Engineer: The target is the UPF0102 protein TBC1_11206 from Bacteroidota: MAEHNDLGRAGEEIAAKHLRDHGYTIRDTNWRFGKDEIDIIAETDNCLVVVEVKTRTSNYFGEPEVFVNSAKQRFLVRATQAYIEKNNIEKEARFDIISVILNNTTKRVHHIEDAFYPVL

The starting nanobody, numbered sequentially rather than by an antibody scheme, is: QVQLVESGGGLVQAGGSLRLSCAASESTSGILAIGWFRQAPGPEREFVATILWRLGGRYYRNSVKGRFTISRDNAKNTVYLQMNNMKPEDTAVYYCAATRDVGLDSESDADYWGQGTQVTVSS

A model of the two together, with the target as the first chain:
């Protein structure tokens, strides 16, 4: 329980650093909406970038890096619209995934831009 | 209650262009997507294009990709459908639709409908 939360938080910190190092501005982290949250809200000059962070201790074939289930995708659309309206943002939104592999010997970051755009 | 009012329909020659407008009432709170459907003779309204209202993601029926463009003007609460290189098979009544859900690519997804505007493409 505590170890799992610590891994997730470490992954999010690594993802945020990756974004800053690559020219993104961080607007918010762990932004709550209803019963869930957006992991990272960042931006470029051209768009608002909503980032889902996936942190694991190993890279194995059981789970695709890019998978975000449809319930989470629907949440992200609703939450992002609320964020845009609350903050009067004029930019269009993009959804990214940052996959972090973190263990005693490895720290790998894989940033997938435009990873999904939920449509039903 | 969201109200949707279409305009811009009419007669155009094949290869021509038309721009449809869909004016939404001032109260668009809770609307996540606005889009266009069309109905040729027959019972089914088919999906044409959708835009995520604030996020800007755009989705098109395959047969109109590259010819039609959906856009929005937030200040006017208006969505546009620019229809270029029009074909006789584009002839239909075009309906604006809106939804409080995340997807709008099926008739059953829509919560609100406009009155429709006739588009006729002559050969």
């Amino acid at each position: 329980m505590a170890e799992h939360n610590d891994l997730g938080r470490a992954g999010e910190e690594i993802a945020a650093k990756h974004l800053r190092d690559h020219g993104y501005t961080i607007r918010d982290t762990n932004w709550r909406f209803g019963k869930d949250e957006i992991d990272i809200i960042a931006e470029t000059d051209n768009c608002l970038v909503v980032v889902e962070v996936k942190t694991r201790t190993s890279n194995y074939f059981g789970e695709p890096e890019v998978f975000v289930n449809s319930a989470k995708q629907r949440f992200l659309v609703r939450a992002t619209q609320a964020y845009i309206e609350k903050n009067n943002i004029e930019k269009e939104a993009r959804f990214d995934i940052i996959s972090v592999i973190l263990n005693n010997t490895t720290k790998r970051v894989h940033h997938i831009e435009d990873a999904f755009y939920p449509v039903l | 209650q969201v109200q949707l009012v279409e305009s811009g329909g009419g007669l155009v020659q094949a290869g021509g262009s038309l721009r449809l407008s869909c004016a939404a009432s001032e109260s668009t709170s809770g609307i996540l997507a606005i889009g266009w459907f069309r109905q040729a003779p027959g019972p089914e309204r088919e999906f044409v294009a959708t835009i995520l209202w604030r996020l800007g993601g755009r989705y098109y029926r395959n047969s109109v990709k590259g010819r039609f463009t959906i856009s929005r003007d937030n200040a006017k609460n208006t969505v546009y459908l620019q229809m270029n290189n029009m074909k006789p098979e584009d002839t239909a009544v075009y309906y604006c639709a809106a939804t409080r859900d995340v997807g709008l690519d099926s008739e059953s997804d829509a919560d609100y409908w406009g009155q429709g505007t006739q588009v006729t493409v002559s050969s």

Where does it sit?

Analyst: Against a target helix running through Arg74 to Glu85, the strand holding Ala93 and Phe95, and nearby loops. CDR1 and CDR3 meet the helix, while CDR2 reaches across helix, strand and loops. All structures and binding changes here come from computational prediction, not laboratory measurement.

Engineer: Does L55I make this a better binder?

Analyst: Yes, in the prediction, so it becomes the parent sequence. In CDR2, Ile55 keeps leucine's packing on the target's Val77, Thr80, Ala93 and Phe95, and its backbone hydrogen bond to Ala93. Both side chains suit this largely nonpolar patch. Isoleucine loses the target's Gln81 and Ile84, so the contacts don't explain the gain.

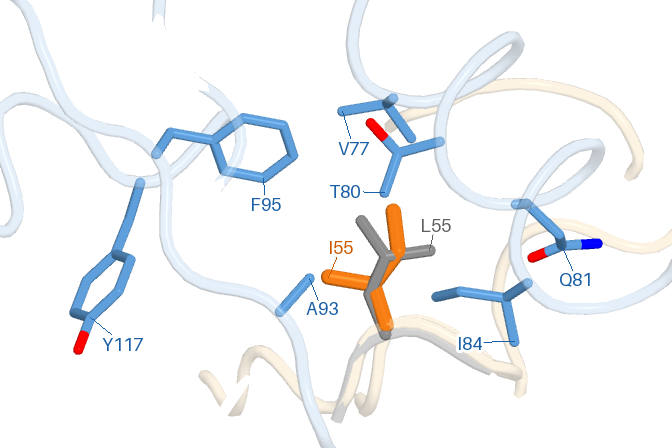
L55I near the target's Val77, Ala93 and Phe95, with the old side chain gray, the new one orange and target residues blue. Each close-up shows one of several predicted models, with close polar atoms joined by dashes; the discussion ignores those that don't recur across predictions.

Engineer: Before I order L32N, does it hurt binding?

Analyst: Yes, predicted binding suffers badly. In CDR1, Leu32 packs on the target's Arg78 and Gln81. Asn32 makes a backbone hydrogen bond to Gln81 but loses Arg78, and the binder's Ile31 loses its own bond to Gln81. A small polar group probably covers those long side chains less well.

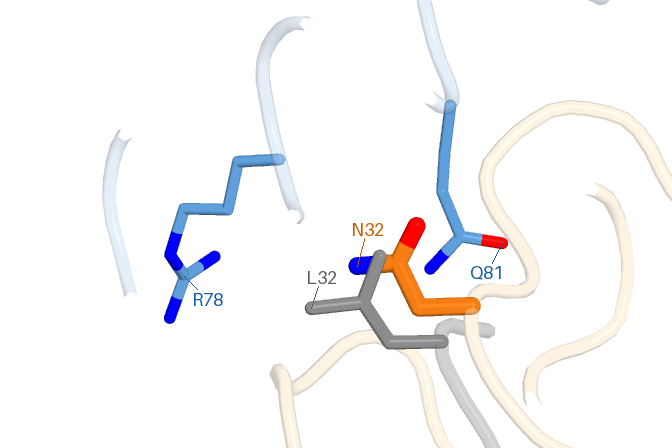
L32N beside the target's Arg78 and Gln81.

Engineer: Is L32Y/R58Q/V102I stronger or weaker?

Analyst: Much weaker, as modelled. Tyr32 trades the target's Arg78 for Val77 and keeps Gln81. In CDR2, Gln58 gives up a salt bridge to the target's Glu92 for a backbone hydrogen bond to Tyr117. In CDR3, Ile102 loses valine's packing on the target's Arg74 and Val77, only grazing Arg78. Any of these could be costly.

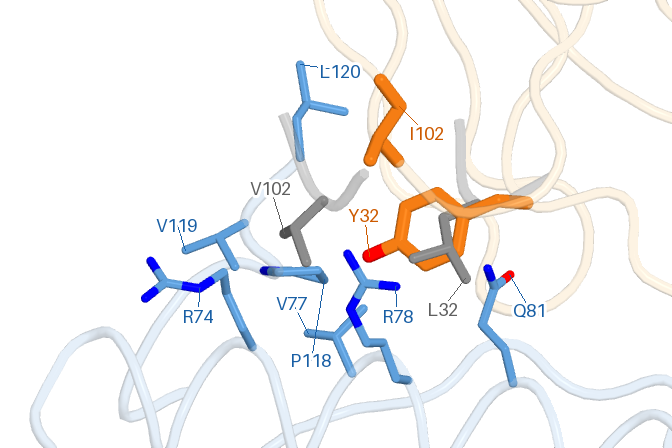
L32Y and V102I near the target's Arg74, Val77, Arg78 and Gln81.

Engineer: Does R54A/I55L/V102A improve the binder?

Analyst: No, it is predicted to be far worse, with no reliable placement on the target. Alanine cannot reproduce the salt bridge from CDR2's Arg54 to the target's Glu85, and offers less surface than Val102. Those losses are plausible causes, but neither is isolated.

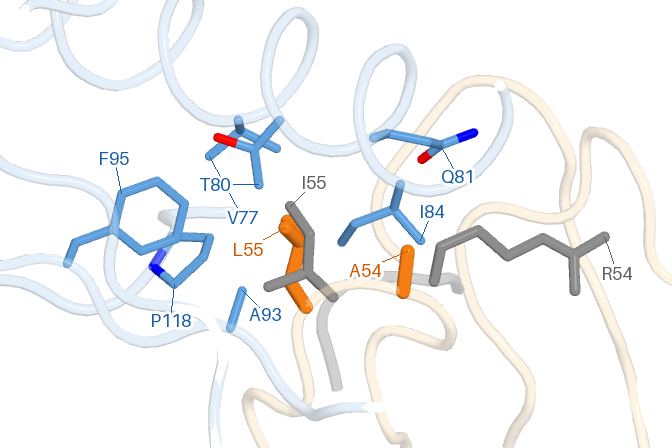
I55L and R54A near the target's Val77, Gln81, Ile84 and Phe95.

Engineer: Would S29R/G57F/D105A hurt binding?

Analyst: No, it is predicted to help, and this mutant becomes the parent sequence. Gly57 in CDR2 has no steady contact, whereas Phe57 lies against the target's Ala93, Phe95, Tyr117 and Pro118, a surface well suited to an aromatic ring. In CDR3, Ala105 packs on the target's Leu120, which aspartate only brushes. In CDR1, Arg29 just reaches the target's Glu85, where serine has no lasting contact. Glu85 also gains a hydrogen bond from the binder's Gly30 backbone but loses its salt bridge to Arg54. The credit belongs to the combination.

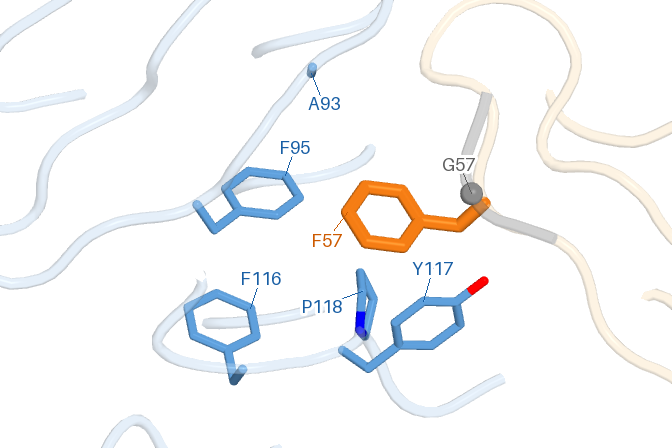
G57F beside the target's Ala93, Phe95, Tyr117 and Pro118.

Engineer: Pick a word for G56A: stronger or weaker?

Analyst: Weaker, by a wide predicted margin. Gly56 hardly meets the target's Glu92, and alanine makes no steady contact. Yet the neighbouring Ile55 loses its backbone bond to the target's Ala93, and CDR1's hydrogen bonds rearrange. Glycine may permit a loop shape that even a methyl group disturbs.

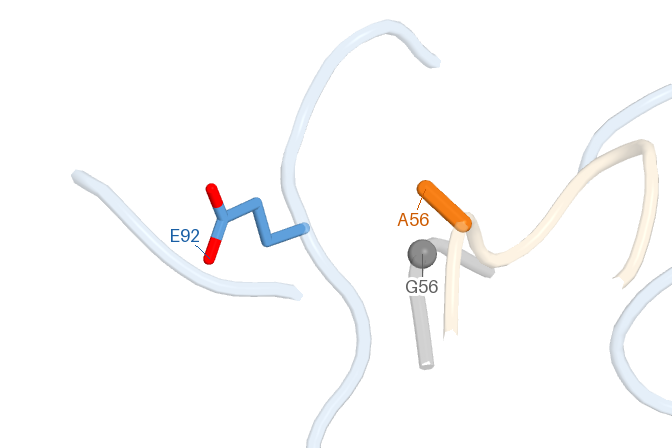
G56A near the target's Glu92.

Engineer: Does R29T/I31V/Y59F make a better binder?

Analyst: No, a worse one in the prediction. Val31 keeps the backbone bond to the target's Gln81, but Thr29 and Gly30 both lose touch with Glu85. In CDR2, Phe59 still packs on the target's Tyr117 and Leu120 but, lacking a hydroxyl, loses the hydrogen bond to Pro118's backbone. Either polar loss may contribute.

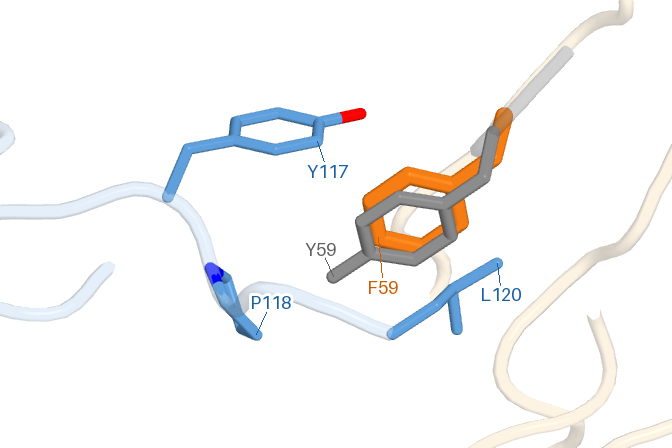
Y59F beside the target's Tyr117, Pro118 and Leu120.

Engineer: Before G56N goes on the order sheet, does it hurt?

Analyst: Yes, severely by prediction, and no dependable complex emerges. Asparagine, like alanine, fares badly where glycine scarcely touches the target, which suggests a need for glycine's flexibility or small size.

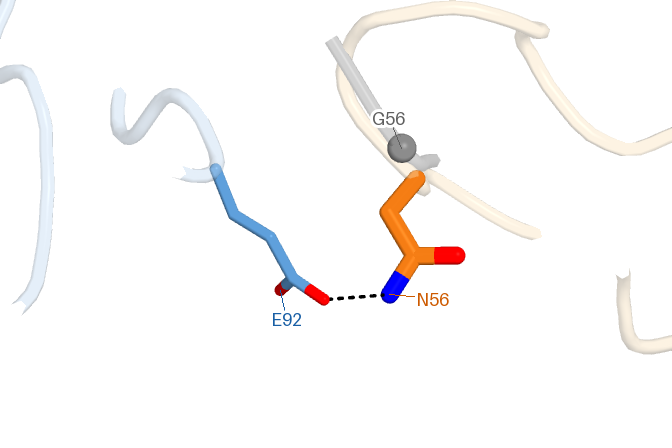
G56N near the target's Glu92.

Engineer: Stronger or weaker for L32E?

Analyst: Far weaker, as computed, without a trustworthy binding position. Leu32 packs on the target's Gln81 in the parent sequence. Although the target's Arg78 is nearby, glutamate does not pay off. Together with asparagine, it suggests that this spot prefers nonpolar packing.

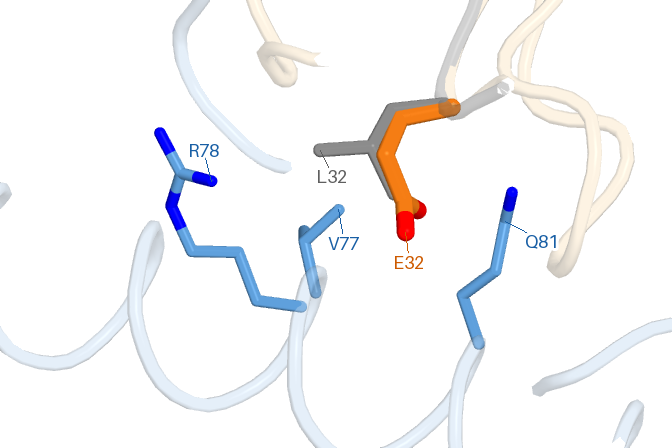
L32E near the target's Val77, Arg78 and Gln81.

Engineer: Is R29L/L32F/F57V an improvement?

Analyst: No, the predicted binder is much worse. Phe32 adds the target's Val77 and Arg78 to Gln81, but Val57 retains only Tyr117 from the ring's broad footprint. Leu29 and Gly30 lose the target's Glu85, and Arg58 loses a backbone bond to Tyr117. Shrinking position 57 is a likely contributor, though not isolated.

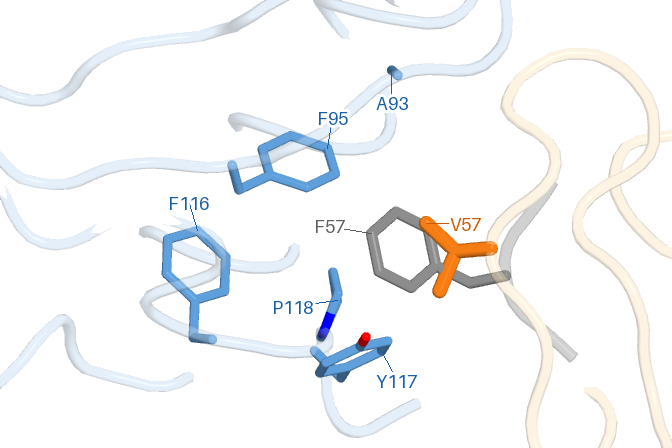
F57V near the target's Ala93, Phe95, Tyr117 and Pro118.

Engineer: Does L52M/R100W/D101A harm binding?

Analyst: Yes, modelled binding suffers. In CDR2, Met52 packs on the target's Val77 as leucine does. In CDR3, position 100 only skims the target's Arg78 with either side chain. The clearest change is that Ala101 cannot form aspartate's salt bridge to Arg78, which may account for the decline.

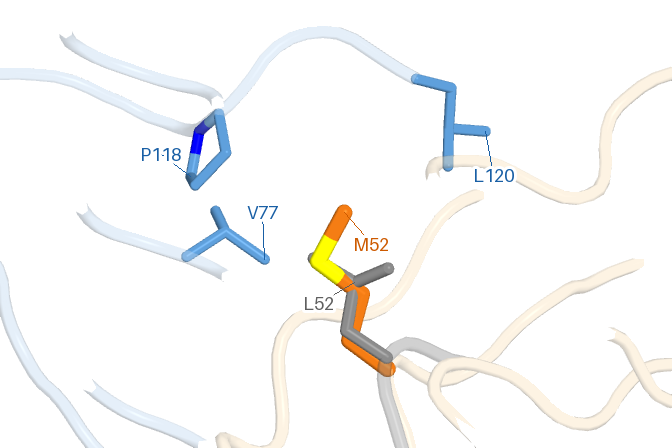
L52M near the target's Val77, Pro118 and Leu120.

Engineer: Which word fits R29H/I55K/Y59V, stronger or weaker?

Analyst: Weaker, greatly so in the prediction, and the nanobody sits differently. Lys55 leaves the nonpolar patch and its backbone partner Ala93 for the target's Ile84, Glu85 and Asn88, with a salt bridge to Glu90. Val59 moves from the target's Tyr117 region to Val77, and His29 has no steady contact. The patch probably accommodates a charge poorly, though all three substitutions may matter.

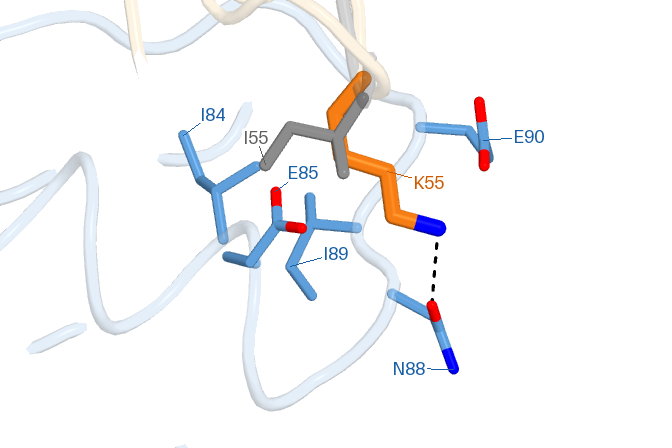
I55K beside the target's Ile84, Glu85, Asn88 and Glu90.

Engineer: Does L32I/I55L/A105L make this a better binder?

Analyst: Yes, it is predicted to, and it becomes the parent sequence. Ile32 keeps the packing on the target's Gln81, Leu55 regains Gln81 and Ile84, and Leu105 offers Leu120 a larger nonpolar partner. The binder's Arg29 also settles against the target's Glu85. Since isoleucine at 55 is favored in the earlier single substitution, leucine's return may depend on its new neighbours or simply be outweighed by the other changes.

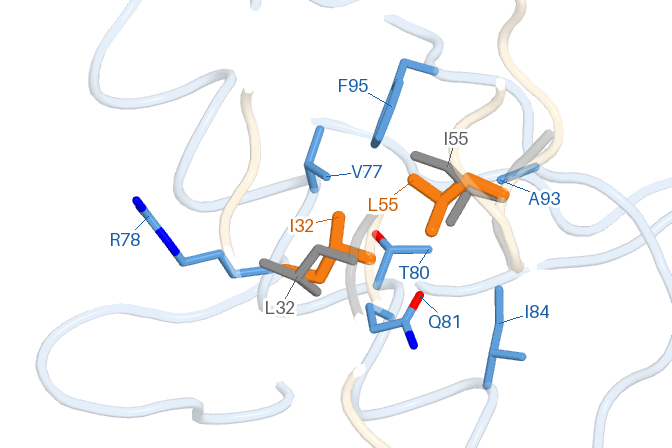
I55L and L32I near the target's Val77, Gln81, Ile84 and Phe95.

Engineer: Before ordering L55P, should I expect it to hurt?

Analyst: Yes, the predicted loss is large, with no convincing docked arrangement. Proline lacks a backbone NH, restricts the loop and has less reach than leucine. It probably disrupts both the backbone bond to the target's Ala93 and the surrounding packing.

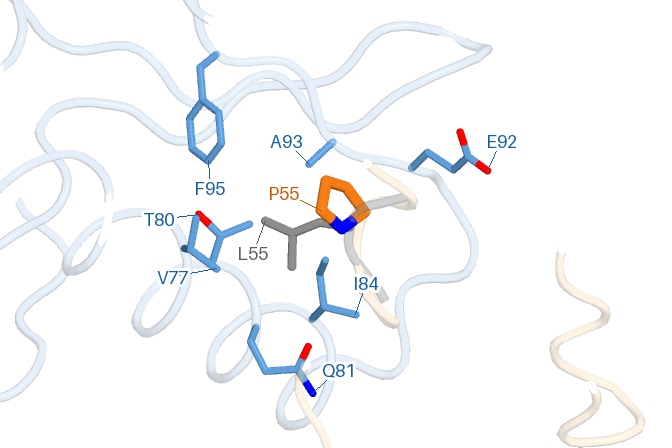
L55P near the target's Val77, Ile84, Ala93 and Phe95.

Engineer: Is I32S/F57V/V102M stronger or weaker?

Analyst: Predicted to be much weaker, and its position on the target is uncertain. Ser32 and Val57 shrink side chains that pack on the target's Gln81 and around Phe95, while Met102 replaces a compact valine against Arg74, Val77 and Arg78. Their effects can't be separated.

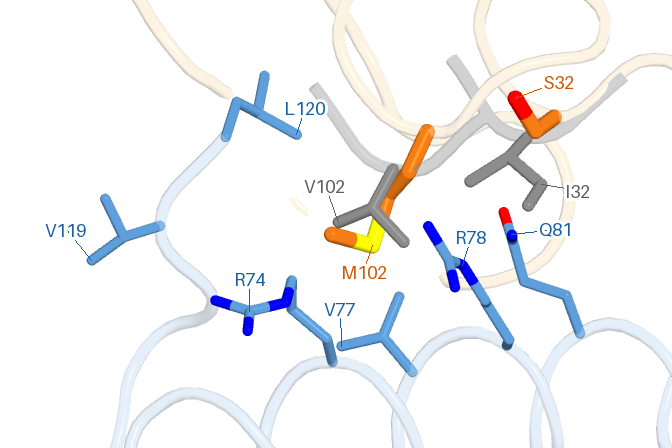
V102M and I32S near the target's Arg74, Val77, Arg78 and Gln81.

Engineer: Does F57L improve the binder?

Analyst: No, it is modelled as worse. Leu57 still packs on the target's Phe95, Tyr117 and Pro118 but loses Ala93. A broad ring seems to cover this surface better than an aliphatic side chain.

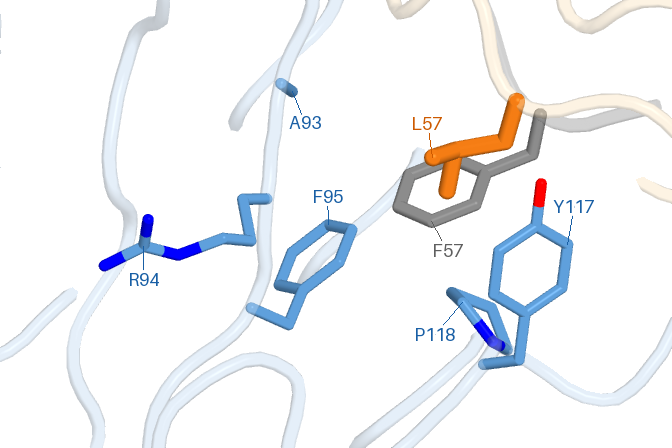
F57L beside the target's Ala93, Phe95, Tyr117 and Pro118.

Engineer: Which design comes out best overall?

Analyst: The one carrying S29R/L32I/G57F/D105L relative to the start, with leucine back at 55. Its interface is confidently modelled, and its predicted binding is far better than the starting nanobody's: QVQLVESGGGLVQAGGSLRLSCAASESTRGIIAIGWFRQAPGPEREFVATILWRLGFRYYRNSVKGRFTISRDNAKNTVYLQMNNMKPEDTAVYYCAATRDVGLLSESDADYWGQGTQVTVSS

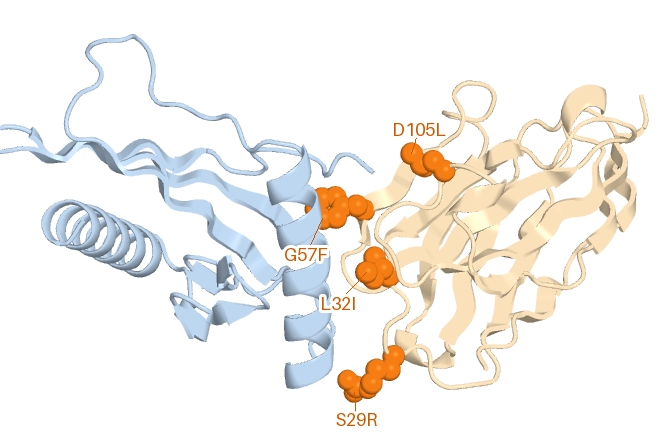
The whole final complex, with the target pale blue, the binder pale orange and side chains that differ from the start as orange spheres.

Engineer: What does this target want from a binder?

Analyst: The predictions favor a nonpolar core built on CDR2. That means leucine or isoleucine at 55, between the target's helix and strand and backbone-bonded to Ala93, then glycine at 56, and phenylalanine at 57 against the target's Phe95, Tyr117 and Pro118. Binder position 32 favors leucine or isoleucine against the target's Gln81.

With less certainty, since these positions change only in combinations, they favor the binder's Val102 on the helix, Leu105 on the target's Leu120, and Tyr59 bonded to the target's Pro118 backbone. Around the rim, the binder's Arg29 pairs with the target's Glu85, Arg58 with Glu92, and Asp101 with Arg78.

The predictions argue against polar or charged residues at 32, proline and probably lysine at 55, replacing Gly56, and shrinking Phe57.